A binder for this site on a bacterial (2Fe-2S)-binding protein has to cover mixed chemistry: a helical stretch where nonpolar side chains alternate with charged and polar ones, bordered by loops that offer serines, cysteines, an arginine and exposed backbone. Covering the nonpolar parts sheds water, but each polar group buried along the way needs a new partner. All structures and binding effects described here are computed, and only experiments could confirm them.

The target sequence is MPTVSVKNAQTAENTTPTERSFEVNEGELMFDGLDRQGCTLPHGCLAGSCGSCRVEILEGVENISPPSAIERNTIEALIAEYNQKYGEDHVKGKTIRLSCRTKVNGNVVIEALKS

The starting binder is SPEFFENFDLESEDYVEEFAMLDEDIAEEFIDYLERRGVSLRRARRFFRRALRLLNRIIEDYERAGEFLPGQEEWYEQALRVRRVVRRWLRENQ

The two are predicted to dock like this:
Amino acid sequence: MPTVSVKNAQTAENTTPTERSFEVNEGELMFDGLDRQGCTLPHGCLAGSCGSCRVEILEGVENISPPSAIERNTIEALIAEYNQKYGEDHVKGKTIRLSCRTKVNGNVVIEALKS
Amino acid sequence: SPEFFENFDLESEDYVEEFAMLDEDIAEEFIDYLERRGVSLRRARRFFRRALRLLNRIIEDYERAGEFLPGQEEWYEQALRVRRVVRRWLRENQ
Repeated sequence: MPTVSVKNAQTAENTTPTERSFEVNEGELMFDGLDRQGCTLPHGCLAGSCGSCRVEILEGVENISPPSAIERNTIEALIAEYNQKYGEDHVKGKTIRLSCRTKVNGNVVIEALKS
Repeated sequence: SPEFFENFDLESEDYVEEFAMLDEDIAEEFIDYLERRGVSLRRARRFFRRALRLLNRIIEDYERAGEFLPGQEEWYEQALRVRRVVRRWLRENQ
């Protein structure tokens, strides 16, 4: 079973940030697999047009579904916003995904991104 | 995309998503293309009903957000235009 490892995770039951690992079903949406185990990331989109579920993929990019058109569009907008707020070096080299749109097919390490 | 028309896959959710993100003029050209290719009315209606549902969700996401991330206002307006094209086609091809 694929494992999603979340750095600096907080759950409803534990407010201290820690690294936590969660087993998910192969091909399951990352958000859904985490949420059903009590790790609820920021969220709210119906189609993935908002950036609420943004995460950085720290390891295992090859183990997740490629982004589809809507997600790619939203990621572009997020990068533009980070560049405006913090300069181009802030997110340079980072892989940004939407956990509500990303299917997990193998082990991955992630961290929720701040606004 | 030049490959979008040649490799159409009306059953794919990813393909529905790619269509929903098209510019209005390209969306109209695709409709004409499907008609020229003789795609069955049943297959086309199913595809465009799925596209309509997705466009409604995309539009609702933007409208609920209250503010746009950079570049999203243009995408919102484009989605509205493509939804109008799809609604018209579905109305005319019931």

In the starting model, the binder's helix 2 meets target S68 through N73 and target R101. Its helix 4 runs from target I70 to the loop spanning target G44 to S49. The following binder loop and helix 5 reach along the target helix as far as E81.

The first variant combines I58->V, A65->M, E67->K and W75->F, and is predicted to boost binding. In the binder's loop, A65 had no steady contact, whereas the longer methionine reaches target S49 and C50. V58 in helix 4 still touches target I70, F75 in helix 5 still lies against target N73, and position 67 stays off the interface. Binder M21 loses target N73, and binder R57 and E60 lose target L46. The methionine's added coverage is a plausible source of the gain, though no mutation is isolated. All four are carried forward in the current lead.

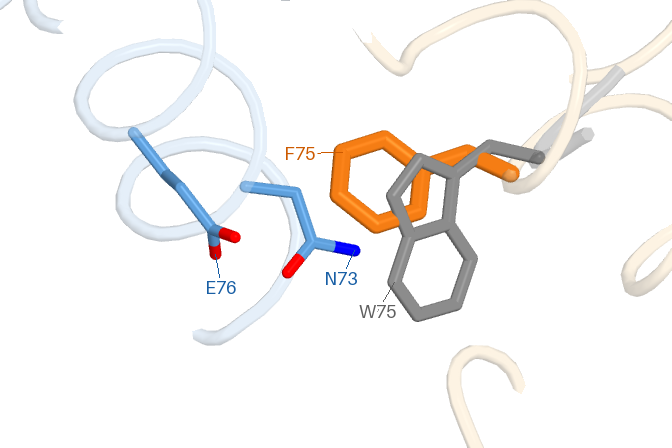
Binder W75->F beside target N73 and E76, with the old side chain in gray, the new one in orange and target residues in blue. These views use one predicted model apiece and draw its polar contacts as dashes; the discussion ignores those that don't recur across predictions.

With E17->M, E18->K, M65->F and F75->N, the modelled interface deteriorates sharply. In the current lead, binder E17 in helix 2 hydrogen-bonds to target S68 and the backbone of target A69 and I70, rests against I70, and forms a salt bridge with target R101. Its neighbor E18 pairs with target R72. Methionine cannot reproduce that polar network, and lysine reverses the neighboring charge. The variant cannot be placed reliably, so these are inferred causes, and the other two mutations may contribute.

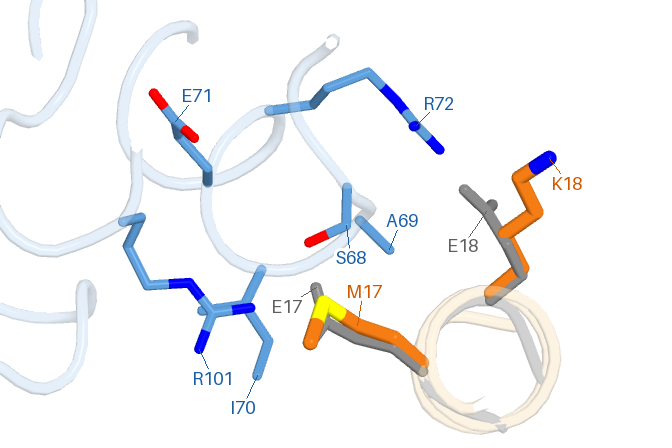
E17->M and E18->K laid onto the earlier pose, near target S68, A69, I70, R72 and R101.

The set E17->T, L54->H, R57->L and L69->V is far inferior by the score, and its docking is uncertain. Threonine is probably too short for binder E17's hydrogen bonds and has no charge to offer target R101. Histidine puts a polar ring where binder L54, in helix 4, touched target I70. Valine shortens the binder loop residue that covered target A77 and L78. Binder R57 had no steady contact to lose.

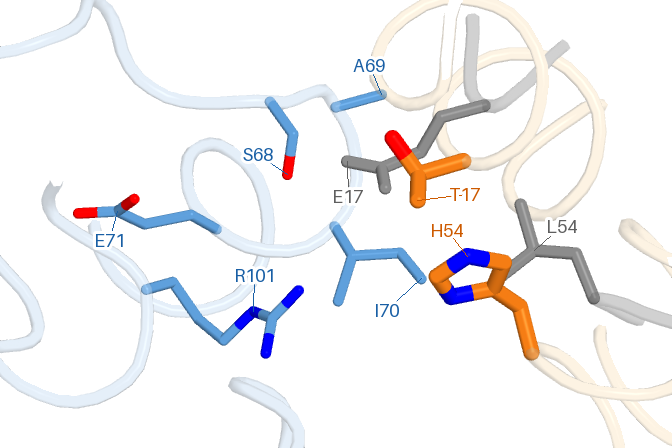
E17->T and L54->H with target S68, A69, I70, E71 and R101.

Combining E17->R, L54->F, R57->M and D61->E is expected to reduce affinity greatly. Several contacts nevertheless appear. Binder E61 in helix 4 lies against target C45, L46 and A47 and hydrogen-bonds to the L46 and A47 backbone and to S49, where the aspartate only grazed A47 and S49. Binder M57 reaches target L46 and A47, binder E18 gains target A69, and binder F54 keeps target I70. However, binder R17 loses the glutamate's network and brings a positive charge close to target R101. That exchange may outweigh the added contacts.

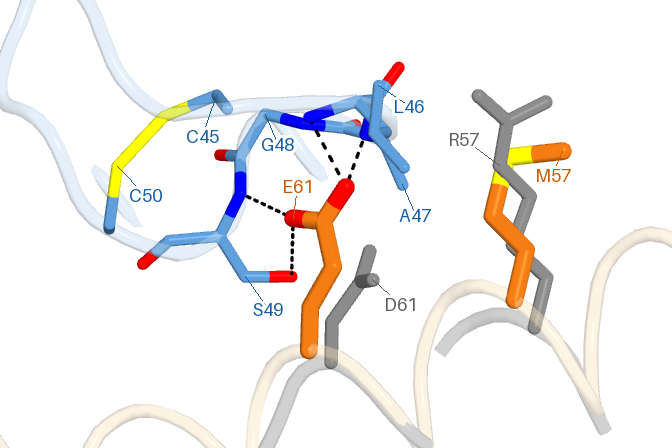
D61->E and R57->M beside the target segment from C45 to C50.

The pair E60->R and R64->S leaves predicted binding essentially unchanged. Neither of these helix 4 positions has a steady target contact before or after, which probably explains why even a charge reversal is tolerated. The current lead stays as it is.

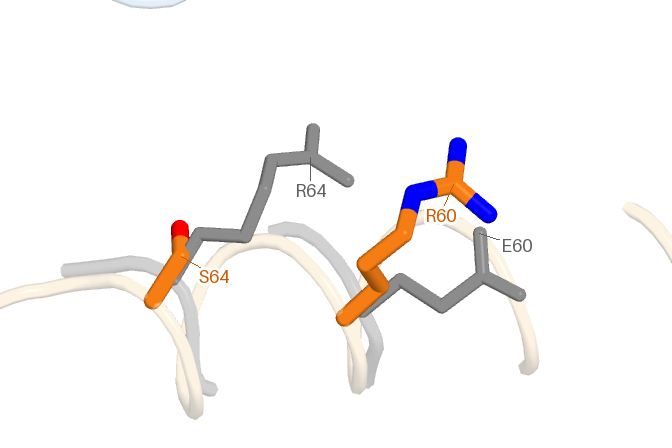
E60->R and R64->S, with no target residue close enough to be drawn.

A variant carrying V58->A, M65->F, Q72->E and F75->M is predicted to diminish binding severely. Binder Q72 in helix 5 had hydrogen-bonded to the backbone of target S49 and touched target A77. Glutamate is similar in shape but cannot donate a hydrogen bond, which would matter if the partner is a carbonyl. Alanine offers less to target I70, while the other two mutations reshape the side chains facing target S49, C50 and N73. With no dependable pose, these possibilities cannot be separated.

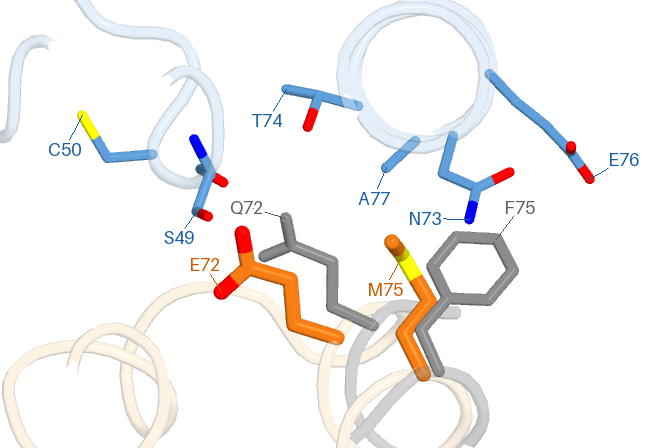
Q72->E and F75->M laid onto the earlier pose, near target S49, C50, N73 and A77.

E18->Y with F75->I is inferior by the score. The binder's tyrosine only brushes target A69 and R72, giving up the salt bridge, and binder E17 loses its hydrogen bond to the target A69 backbone. Binder I75 keeps the contact with target N73. The weakened polar contacts of helix 2 are the more visible explanation, although isoleucine may also fit less well than a flat ring.

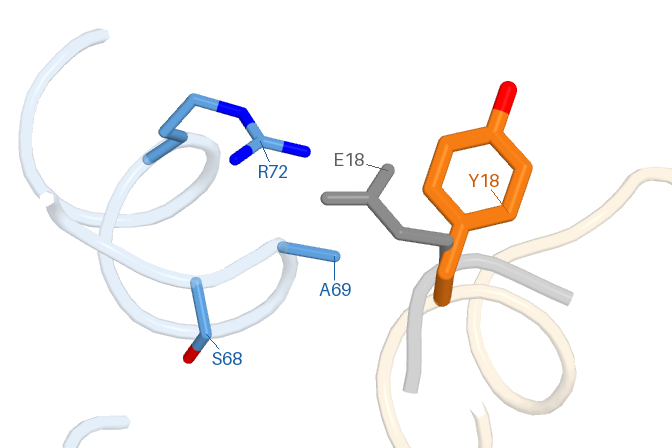
E18->Y near target S68, A69 and R72.

S12->D together with L54->I is expected to enhance affinity. Binder position 12 lies in a loop and has no steady target contact in either form, and I54 touches target I70 more lightly than leucine did. The gain in contacts appears elsewhere: binder D61 now rests against target S49 and hydrogen-bonds to it. Helix 4 may settle a little differently, but the mutated residues' own contacts do not explain the result. Both mutations join the current lead.

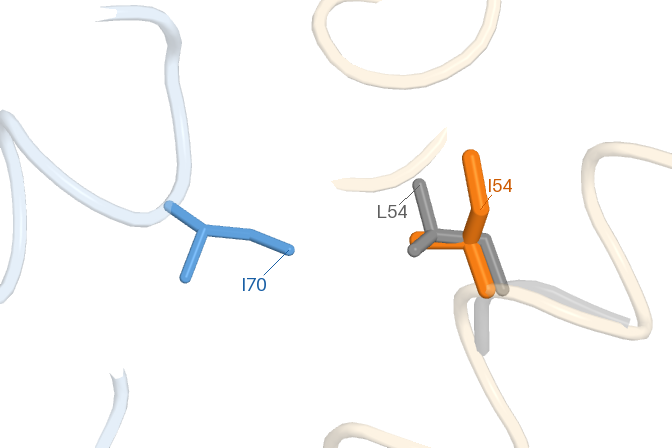
L54->I next to target I70.

When E18->F is paired with D61->Y, the modelled interface deteriorates drastically, and no trustworthy pose emerges. Two binder carboxylates give way to aromatic rings. Phenylalanine cannot form the salt bridge with target R72, and tyrosine may be too bulky for the place where aspartate hydrogen-bonded to target S49.

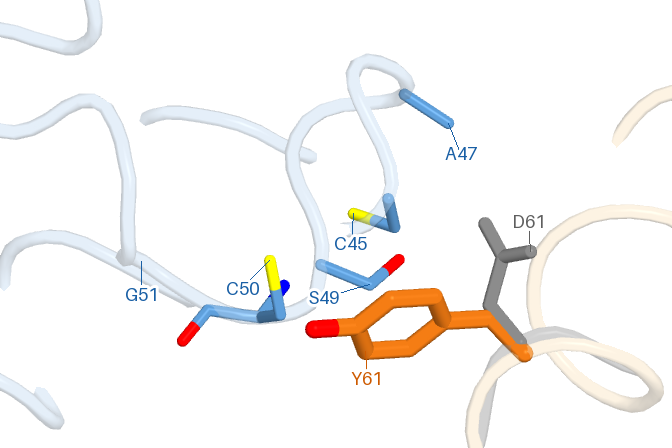
D61->Y laid onto the earlier pose, near target C45, A47, S49, C50 and G51.

The mutations E17->W, D61->N, L69->F and P70->I are together predicted to diminish binding steeply. Tryptophan removes the binder's charge from beside target S68 and R101, and asparagine neutralizes the group facing target S49. In the binder's loop, L69 had covered target A77, L78 and E81, and P70 had met target A80, E81 and Q84. Larger residues and the loss of proline's rigidity could disturb that fit, but the variant's placement is too uncertain to tell.

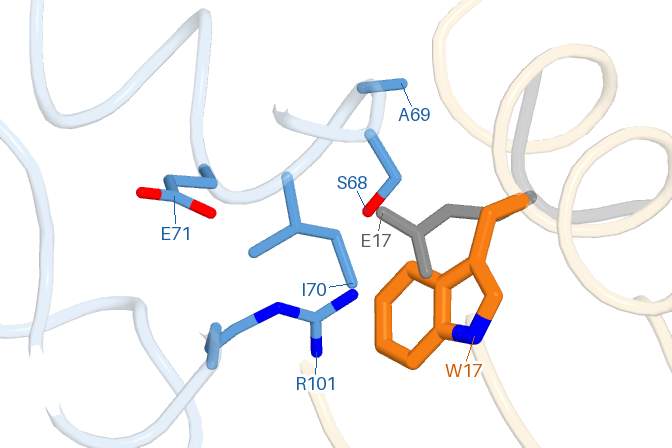
E17->W laid onto the earlier pose, near target S68, A69, I70, E71 and R101.

E17->R with E18->Q is much inferior by the score. The binder shifts to a different pose, in which its R17 forms a salt bridge with target D32, hydrogen-bonds to the backbone of target L46 and C100, and touches target L29, L46 and R101. Binder Q18 merely skims target R101. Binder D12 gains a salt bridge with target K103, while binder E13 meets target L29 and comes close to the like charge of target D32. Meanwhile binder M21, V58 and D61 lose their links to target A69, I70 and S49, respectively. Since both mutations fall on the acidic pair, this suggests that the pair helps hold the binder in register.

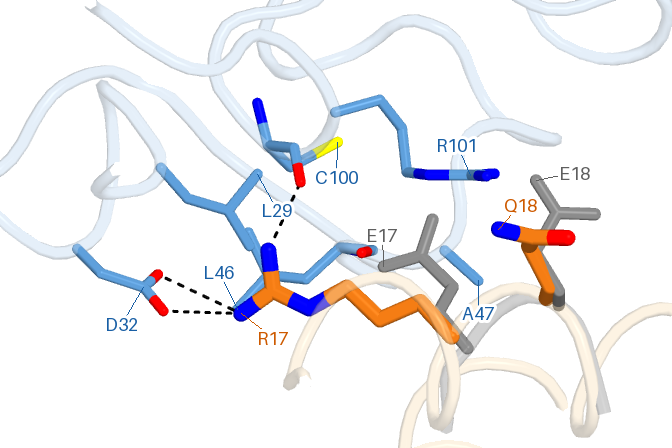
E17->R and E18->Q, with the old binder laid onto the new pose, near target L29, D32, L46, C100 and R101.

A large drop in affinity is expected from E18->D, V58->L, D61->E and L69->E. The first three preserve chemical character but alter reach toward target R72, I70 and S49, respectively. The fourth puts a negative charge by target A77, L78 and E81, where it could be both poorly solvated and repelled. No reliable docking is found, so the conservative mutations cannot be judged individually.

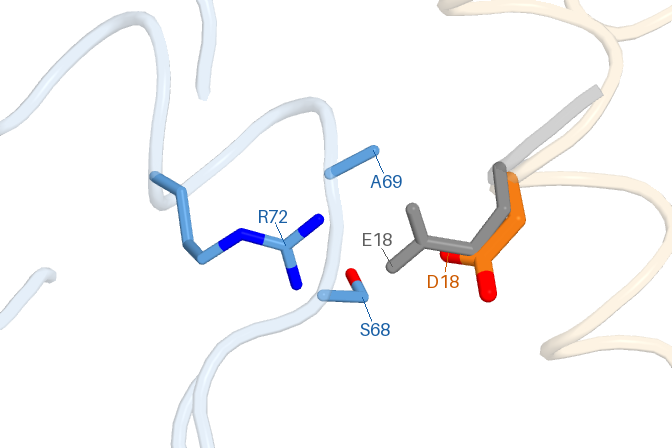
E18->D laid onto the earlier pose, near target S68, A69 and R72.

For D61->Y, P70->Q, Q72->T and F75->S, the modelled interface deteriorates badly, leaving the binder's position unresolved. Tyrosine again replaces the small partner of target S49, and threonine probably cannot reach that serine's backbone as binder Q72 did. Glutamine removes the proline ring from target A80, E81 and Q84, and serine offers little surface to target N73.

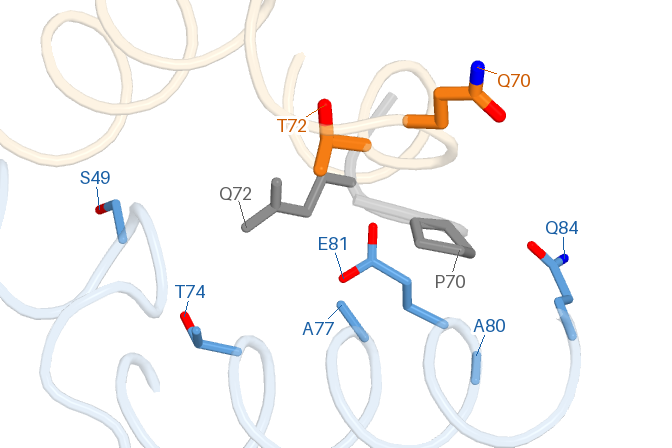
P70->Q and Q72->T laid onto the earlier pose, near target S49, A77, A80, E81 and Q84.

E18->K plus F75->H is predicted to diminish binding. The binder's lysine places a like charge near target R72, its histidine makes only glancing contact with target N73, and binder M21 loses target A69. Binder D14 takes up a salt bridge with target R72, touches target S68 and hydrogen-bonds to the target A69 backbone. This substitute pairing may cushion the loss.

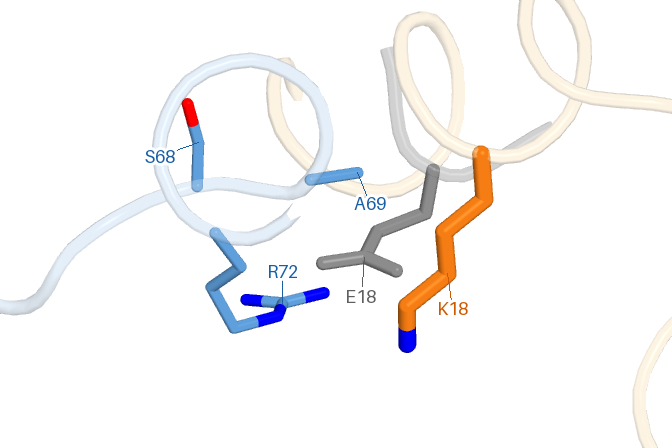
E18->K near target S68, A69 and R72.

Y62->N with F75->H is expected to reduce affinity by a wide margin. Binder position 62, in helix 4, only grazes target S49 before and after, and H75 retains target N73. Binder M65 gains target S49, while binder R57 comes near the like charge of target R101. These contacts hardly explain so large a loss. The previous variant also carries F75->H and suffers less, which hints that the tyrosine supports the binder's own structure, though neither mutation is tested alone.

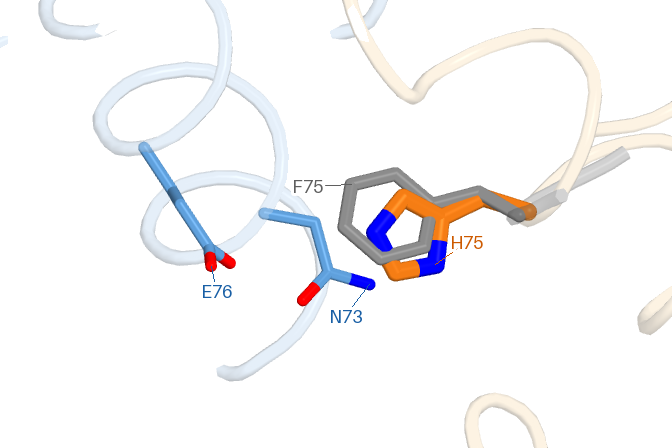
F75->H beside target N73 and E76.

The combination E17->L, E18->D, M65->A and L69->A is greatly inferior by the score and yields no credible pose. Leucine cannot maintain binder E17's polar bonds, aspartate has less reach toward target R72, and the alanines trim the side chains that met target C50 and target A77, L78 and E81. Several parts of the interface are probably weakened at once.

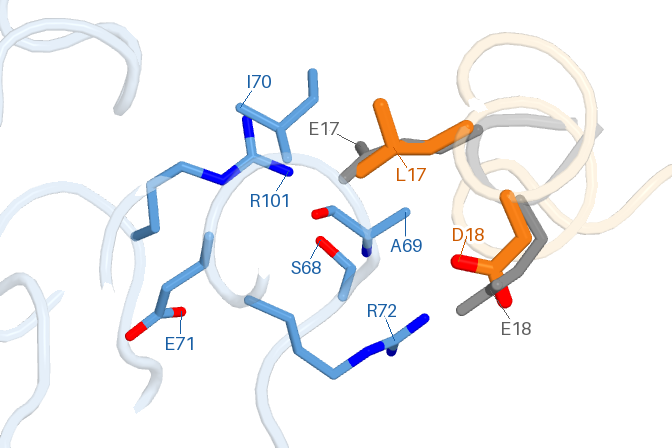
E17->L and E18->D laid onto the earlier pose, near target S68, A69, I70, R72 and R101.

The best design overall carries S12->D, L54->I, I58->V, A65->M, E67->K and W75->F. It is far superior to the start by the score, and its interface is modelled with confidence.

Its sequence is SPEFFENFDLEDEDYVEEFAMLDEDIAEEFIDYLERRGVSLRRARRFFRRALRILNRVIEDYERMGKFLPGQEEFYEQALRVRRVVRRWLRENQ

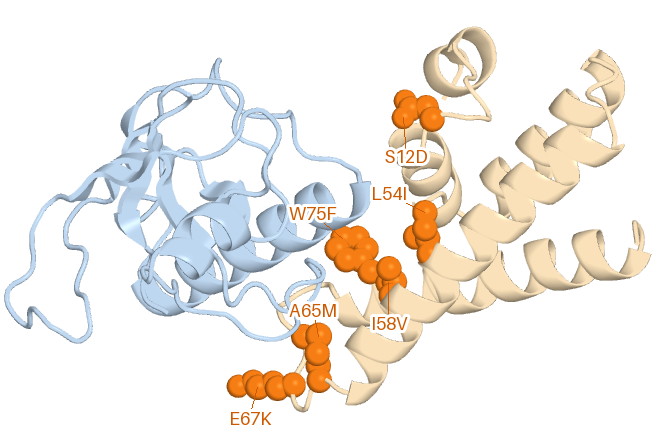
The whole final complex, with the target in pale blue, the binder in pale orange and side chains that differ from the start as orange spheres.

The predictions favor a binder that presents two glutamates from helix 2: E17 for target S68, R101 and the A69 and I70 backbone, and E18 for target R72. Every variant replacing E17 fares much worse, and every one replacing E18 loses ground, although each carries other mutations too. At target S49, the favored partners are a short carboxylate at binder position 61 and a glutamine at 72.

Around these polar contacts, the models favor nonpolar side chains of matching size. Binder M21 and V58 cover target I70, with I54 at the edge, M65 reaches target C50, L69 and P70 follow the target helix from A77 to Q84, and F75 lies against target N73. Binder Y62 is worth keeping despite its light contact, while positions 60 and 64 appear tolerant. The predictions argue against positive charge facing target R72 or R101, an aromatic ring at binder position 61, and trading the acidic pair's bonds for more contacts elsewhere.